# Nanobody design against a Helicobacter DUF7768 domain-containing protein

Target sequence: MEEPKLICYVASPVKNILELENYTPKAWQRVMDMAESGCREVKERGYIPLSPVLLFAKVYCEEKQREEALKDGLALLAKCHCFYEVKSAYKSEGVAKEREVAIDLGLALLN

Starting nanobody (the binder, numbered sequentially along the chain): EVQLVESGGGLVQAGGSLRLSCVASGISSSFFFAAWYRQPPGNERDWVATIYGDTTKYADSVKGRFTVSRDNAKNTLYLQMNSLEPEDTATYYCWDLSVEIWGQGTLVTVSS

Folding the sequences together gives this model.
């Protein structure tokens, strides 16, 4: 049996993009495109990508379930081996918190 | 086939009101993340309003006059349009995250 690939958590901004662009469908497409691009990069490097953005998009409502989504996302992060942050001009509190937790947990930072 | 079906358009005098409805056909949708667009005659499609969970956002041209909402029990998206102006004349389309196809739209004509 081949060794299982390592799982890499892909962190990308959501709320900052939506708020700056008035929650338009174009803003949502940019959120999804950034998460997909990060996942493709991680996959091409030989890791299993895990994006909470792609995974939670239609399951957690951001307003009422924001704390739950963050908590569950951090639980998933704790199960990952690596951390990858999609580069963007957006400053994201969510991504910054995910990065801090990844460092505290000793995950390999791919960037 | 999956599609969005808009209804409620018509001819109305300036200052009047209309309520548009949108339902998904071929799939069930709660319209958790949904939007309204409009296409004035001879122009490009413009964003009008978004609902995302409990958050609503509006284009400056309709703010204070239009209200987007949903009825979770009926799985229907609404656009309440008040104080209509001739510049609001357009074909109105809904958009929903779970449905990737535009509908035929519903025509709203606002006369002077």
């Amino acid at each position: 049996m081949e060794e299982p690939k390592l799982i890499c958590y892909v962190a990308s901004p959501v709320k900052n993009i939506l708020e700056l662009e008035n929650y338009t469908p174009k803003a949502w497409q940019r959120v999804m495109d950034m998460a997909e691009s990060g996942c493709r990069e991680v996959k091409e490097r030989g890791y299993i990508p895990l994006s909470p953005v792609l995974l939670f998009a239609k399951v957690y409502c951001e307003e009422k379930q924001r704390e739950e989504a963050l908590k569950d996302g951090l639980a998933l992060l704790a199960k990952c081996h690596c951390f990858y942050e999609v580069k963007s001009a957006y400053k994201s509190e969510g991504v910054a918190k995910e990065r801090e937790v990844a460092i505290d947990l000793g995950l390999a930072l791919l960037n | 086939e999956v599609q969005l079906v808009e209804s409620g358009g018509g001819l109305v005098q300036a200052g009047g009101s209309l309520r548009l409805s949108c339902v998904a056909s071929g799939i069930s949708s709660s319209f958790f993340f949904a939007a309204w667009y409009r296409q004035p005659p001879g122009n490009e499609r413009d964003w009008v309003a978004t609902i995302y969970g409990d958050t609503t956002k509006y284009a400056d041209s309709v703010k204070g006059r239009f209200t987007v909402s949903r009825d979770n029990a009926k799985n229907t998206l609404y656009l309440q349009m008040n104080s209509l102006e001739p510049e609001d004349t357009a074909t109105y389309y809904c958009w929903d995250l779970s449905v990737e196809i535009w509908g035929q739209g519903t025509l709203v004509t606002v006369s002077s």

All structures and binding outcomes here are predictions from modeled complexes, not measurements.

## 1. K57T

Consider K57T in CDR2, where the binder's Lys57 rests against target Asn22 and Tyr23. Relative to the starting design, predicted affinity is raised, and the mutation is kept. Thr57 stays against Asn22 and adds a hydrogen bond to its backbone. A short polar side chain probably suits this loop better than a long, flexible one.

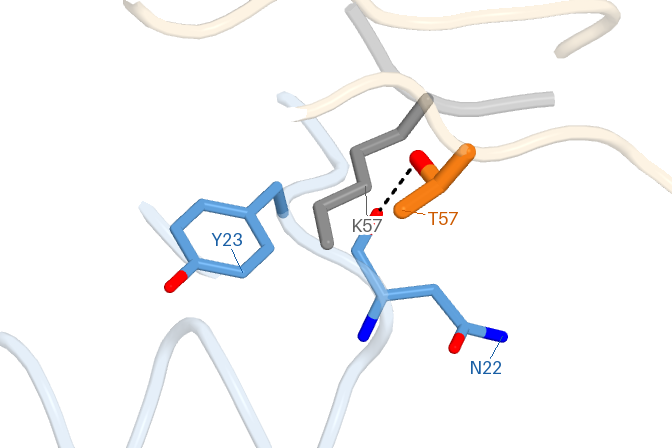
K57T beside target Asn22 and Tyr23, with the old side chain gray, the new one orange and target residues blue. Here and below, any dashes link polar atoms that lie close in one sampled model; the text counts only contacts that most of the models share.

## 2. F33V/L97W

Binder Phe33 (CDR1) and Leu97 (CDR3) both lie against target Trp28. The F33V/L97W variant is predicted to perform far worse than the best design so far and is dropped. It cannot be placed reliably on the target. Shrinking one side chain and enlarging the other may spoil the fit around Trp28.

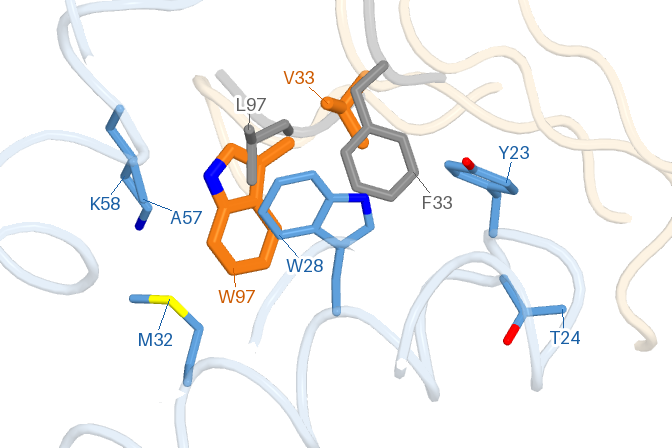
F33V/L97W near target Tyr23, Trp28, Ala57 and Lys58.

## 3. F32E/T55I

Binder Phe32 (CDR1) touches target Cys61, Glu62 and Glu63, while Thr55 (CDR2) touches target Tyr23. F32E/T55I strengthens predicted binding, and both mutations are carried forward.

Glu32 forms a salt bridge with target Lys64, and Ile55 reaches Glu63 as well as Tyr23. Binder Tyr52 gains contact with Cys61 and Glu62, hydrogen bonding to the latter's backbone. Charge pairing and extra packing could both help, and this variant does not separate them.

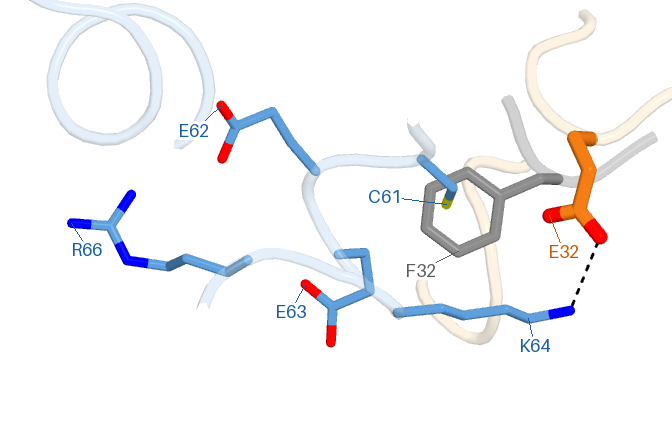
F32E beside the target stretch from Cys61 to Lys64.

## 4. Y52F/D54S

In CDR2, Tyr52 contacts target Tyr23 and Cys61 through Glu63, with a hydrogen bond to the Glu62 backbone. Binder Asp54 only grazes Glu63 and Lys64. The Y52F/D54S variant's affinity is estimated to be lower than that of the best design so far, so it is set aside.

Ser54 hydrogen bonds to Glu63, but Phe52 retains only Tyr23 and Glu63, and binder Glu32 trades its salt bridge for contacts with Glu62 and Glu63. The losses apparently outweigh the gains.

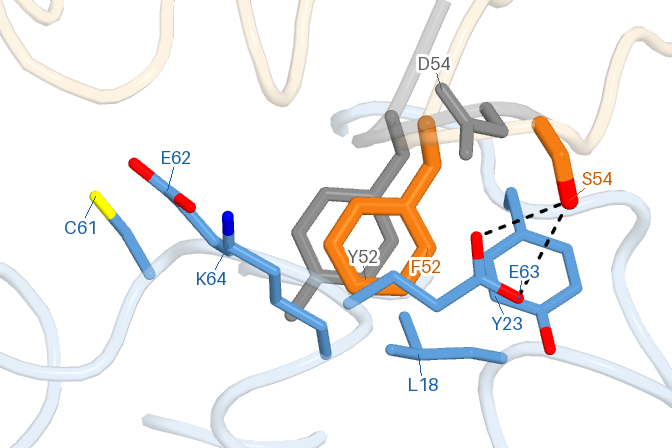
Y52F/D54S near target Tyr23 and Cys61 through Lys64.

## 5. L97F

Binder Leu97 sits against target Trp28 and Lys58. Following L97F, the target is expected to be bound worse than by the best design so far, and leucine stays. Phe97 keeps those partners and adds target Ala57, so the contacts do not explain the decline.

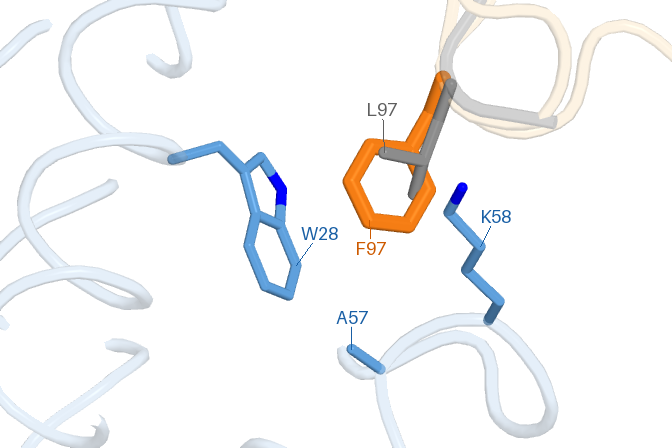
L97F with target Trp28, Ala57 and Lys58.

## 6. Y52F

Consider Y52F alone, which removes the hydroxyl that binder Tyr52 offers to the target Glu62 backbone. Predicted affinity falls relative to the best design so far, and tyrosine is retained.

Phe52 loses Cys61 and Glu62, and binder Glu32 again parts from target Lys64. These losses therefore do not require D54S. The hydroxyl may help seat the binder against this loop.

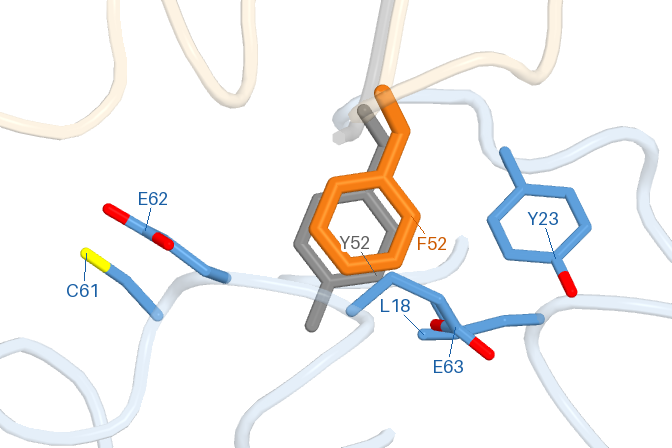
Y52F with target Leu18, Tyr23 and Cys61 through Glu63.

## 7. F33K/S98N

Binder Phe33 leans on target Trp28, and Ser98 (CDR3) just brushes target Lys58. The F33K/S98N variant is predicted to outperform the best design so far and takes its place.

Lys33 still lies along Trp28 while hydrogen bonding to the backbones of target Ala57 and Tyr60. Asn98 contacts Lys58 and hydrogen bonds to Trp28 and the Ala57 backbone. Binder Tyr52 exchanges Glu62 for Trp28. The pair probably helps by satisfying polar groups while preserving packing, though neither mutation can be credited alone.

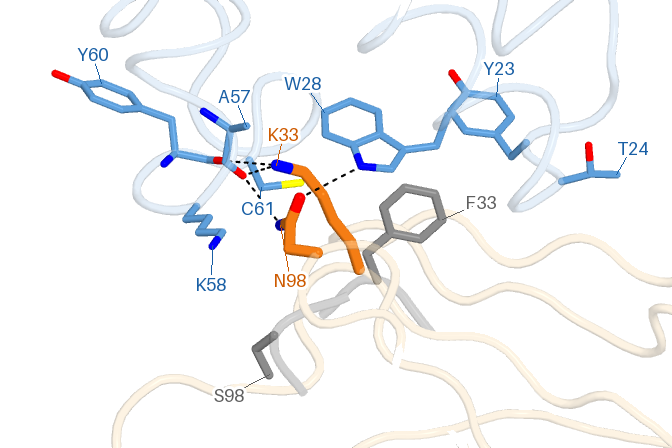
F33K/S98N near target Trp28, Ala57, Lys58 and Tyr60.

## 8. E32K/Y52H

Binder Glu32 pairs with target Lys64, and Tyr52 now touches target Leu18, Tyr23, Trp28, Cys61 and Glu63. E32K/Y52H greatly weakens predicted binding and is discarded.

Lys32 finds a salt bridge with target Glu62 instead, but His52 keeps only Tyr23 and Trp28, and binder Lys33 loses its bond to target Tyr60. The new charge pair seems unable to offset those losses.

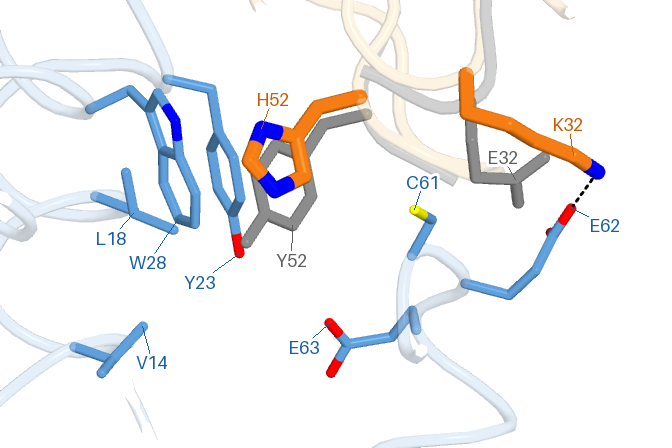
E32K/Y52H near target Leu18, Tyr23, Trp28 and Glu62.

## 9. E32A

E32A removes the binder carboxylate that pairs with target Lys64. This variant's affinity is estimated to be far below that of the best design so far, so Glu32 stays.

Ala32 touches only target Cys61. Binder Lys33 loses its bond to Tyr60, and Tyr52 leaves Cys61 and Glu63, suggesting that the salt bridge also steadies neighboring contacts.

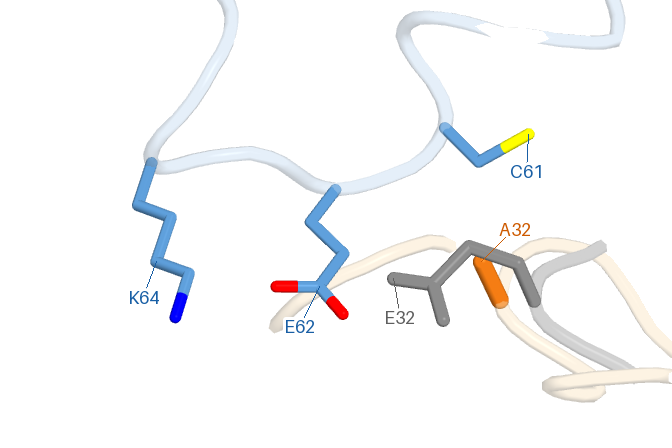
E32A with target Cys61, Glu62 and Lys64.

## 10. D54I/L97D

Binder Asp54 lies against target Lys64, and Leu97 against target Pro25 and Trp28. Following D54I/L97D, the target is expected to be bound much worse, and the variant is dropped.

No dependable complex emerges. Removing an acid beside a lysine and placing one against nonpolar rings could each be costly.

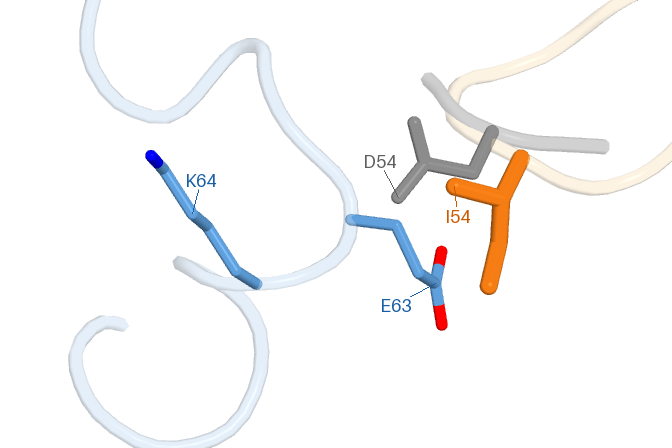
D54I near target Glu63 and Lys64.

## 11. G53E

Consider G53E in CDR2, where binder Gly53 makes only slight contact with target Cys61 and Lys64. Predicted affinity drops sharply relative to the best design so far, and glycine stays.

Glu53 touches Cys61 and Glu62 and hydrogen bonds to the Glu62 and Glu63 backbones. However, binder Glu32 loses its salt bridge, Lys33 its bond to Tyr60, and Tyr52 its contact with Cys61. The added side chain probably displaces more valuable interactions.

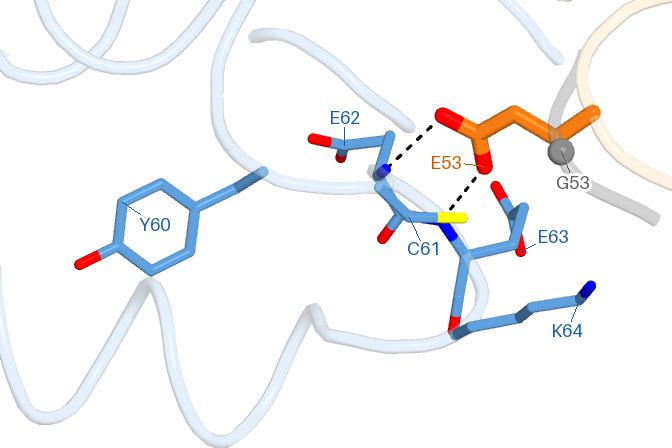
G53E beside target Tyr60 through Lys64.

## 12. K33R

Binder Lys33 runs along target Trp28 and bonds to the Ala57 and Tyr60 backbones. The K33R variant is predicted to perform far worse than the best design so far and is not kept.

Arg33 preserves these contacts. Yet binder Asn98 exchanges its bonds to Trp28 and Ala57 for a backbone bond to target Lys58, and Tyr52 loses Cys61. The broader guanidinium group may crowd its neighbors.

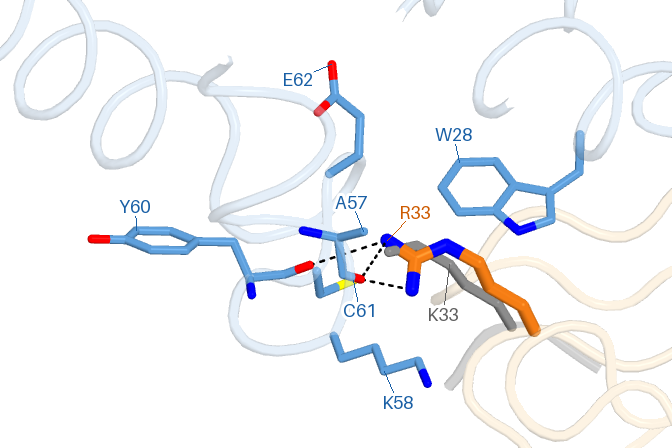
K33R with target Trp28, Ala57, Lys58 and Tyr60.

## 13. E32I

E32I puts a branched hydrophobic residue in place of the binder glutamate paired with target Lys64. It weakens predicted binding, though less than E32A, and is set aside.

Ile32 touches target Cys61, and binder Asn98 loses its bond to Trp28. Isoleucine's bulk may preserve more of the surrounding fit than alanine does, but it cannot replace the charge.

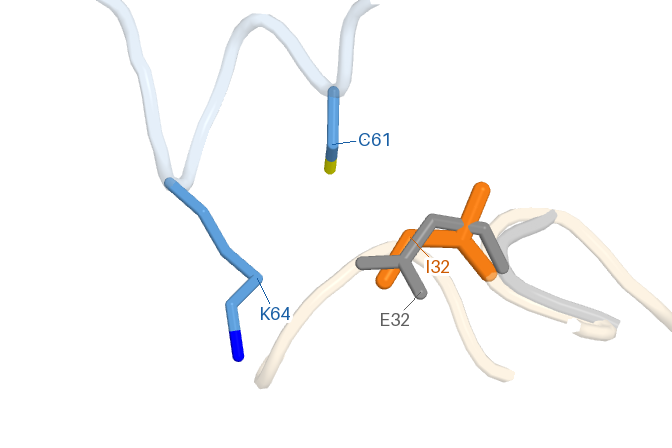
E32I with target Cys61 and Lys64.

## 14. G53A

G53A adds a methyl group to binder Gly53, which skims target Cys61 and Lys64. The variant's affinity is estimated to be much lower than that of the best design so far, and it is discarded.

Ala53 touches target Glu63, while binder Glu32, Lys33 and Tyr52 suffer the same losses as with G53E. Since even a methyl does this, tight space or a glycine-dependent backbone shape is the likely cause.

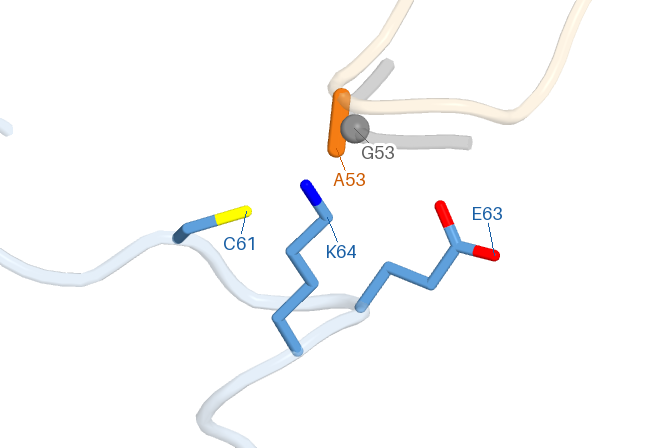
G53A with target Cys61, Glu63 and Lys64.

## 15. K33I/Y52V

Binder Lys33 contacts target Trp28, Ala57 and Tyr60, while Tyr52 spans from target Leu18 and Tyr23 to Cys61 and Glu63. Following K33I/Y52V, the target is expected to be bound far worse, so neither mutation is kept.

The binding orientation is uncertain. Isoleucine cannot make lysine's side-chain hydrogen bonds, and valine probably lacks tyrosine's reach.

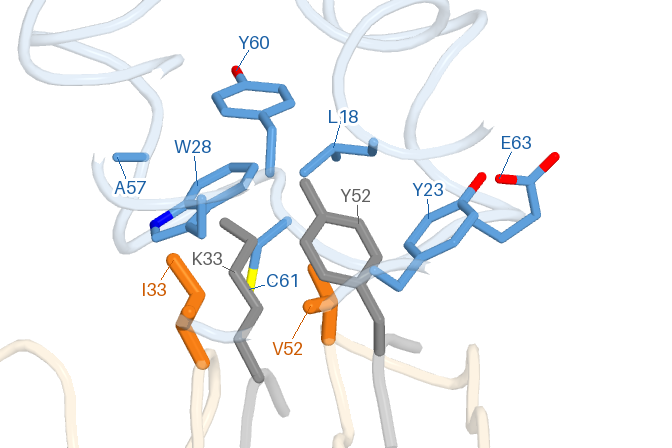
K33I/Y52V near target Leu18, Tyr23, Trp28, Ala57 and Tyr60.

## 16. T50R/G53T

Consider T50R/G53T in CDR2. Binder Thr50 rests on target Tyr23 and hydrogen bonds to its backbone, and Gly53 lightly touches target Cys61 and Lys64. Predicted affinity falls steeply relative to the best design so far, and the variant is dropped.

No trustworthy placement is found. Arginine may be too long here, but the other position 53 variants suggest that G53T alone could suffice.

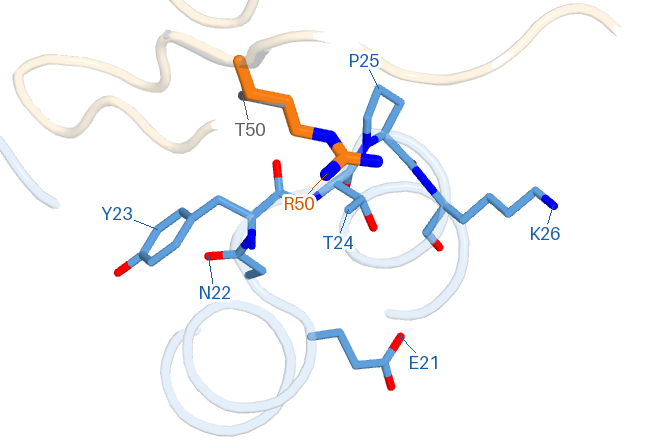
T50R, overlaid on the earlier design's pose, near target Asn22 through Pro25.

## 17. Y52P/Y58V

In CDR2, Tyr52 contacts target Leu18, Tyr23, Trp28, Cys61 and Glu63, whereas binder Tyr58 hardly reaches target Asn22. The Y52P/Y58V variant is predicted to perform far worse than the best design so far and is set aside.

It has no reliable modeled arrangement. Proline removes the aromatic ring and may distort CDR2, while the effect of Y58V is unresolved.

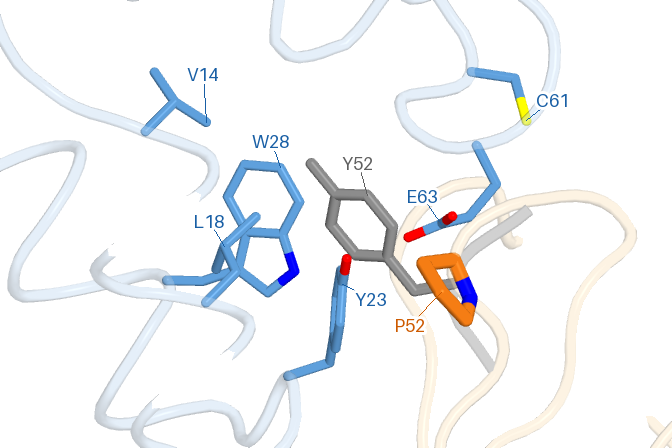
Y52P near target Leu18, Tyr23, Trp28, Cys61 and Glu63.

## What the predictions favor

The best design overall is variant 7, carrying F32E/F33K/T55I/K57T/S98N. Its interface is modeled with confidence, and it is predicted to bind far better than the starting nanobody.

Final sequence: EVQLVESGGGLVQAGGSLRLSCVASGISSSFEKAAWYRQPPGNERDWVATIYGDITTYADSVKGRFTVSRDNAKNTLYLQMNSLEPEDTATYYCWDLNVEIWGQGTLVTVSS

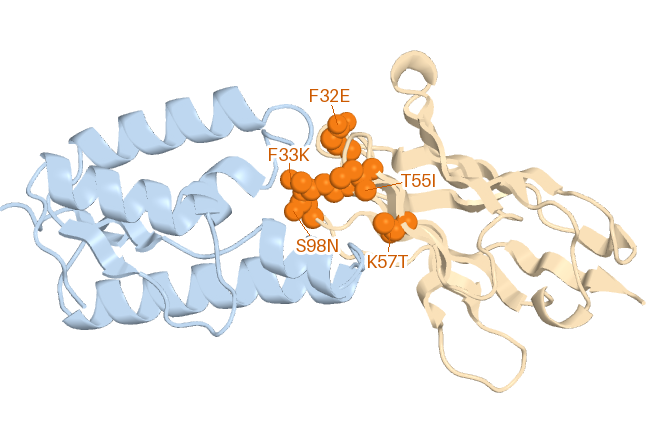
The final complex, with the target pale blue, the binder pale orange and side chains that differ from the start as orange spheres.

The predictions favor nonpolar packing around target Tyr23, Pro25 and Trp28, bordered by precisely placed polar groups. Binder Tyr52 bridges the Tyr23 and Cys61 loops, and every variant replacing it scores worse. Ile55 adds contact with Tyr23, while Leu97 covers Pro25 and Trp28. Binder Ala35, Tyr37, Trp47 and Trp95 also meet Pro25, though they are untested.

At the polar positions, the models favor glutamate at binder position 32 to pair with target Lys64, and lysine at 33 to reach the Ala57 and Tyr60 backbones. Binder Asn98 supplies an amide for Trp28 and Ala57, and the short hydroxyl side chains of Thr50 and Thr57 suit the target backbone at Tyr23 and Asn22.

The predictions argue against any side chain at binder position 53, loss of the acid at 32, arginine at 33 and an aromatic ring at 97. They favor preserving this network over adding contacts that disturb it.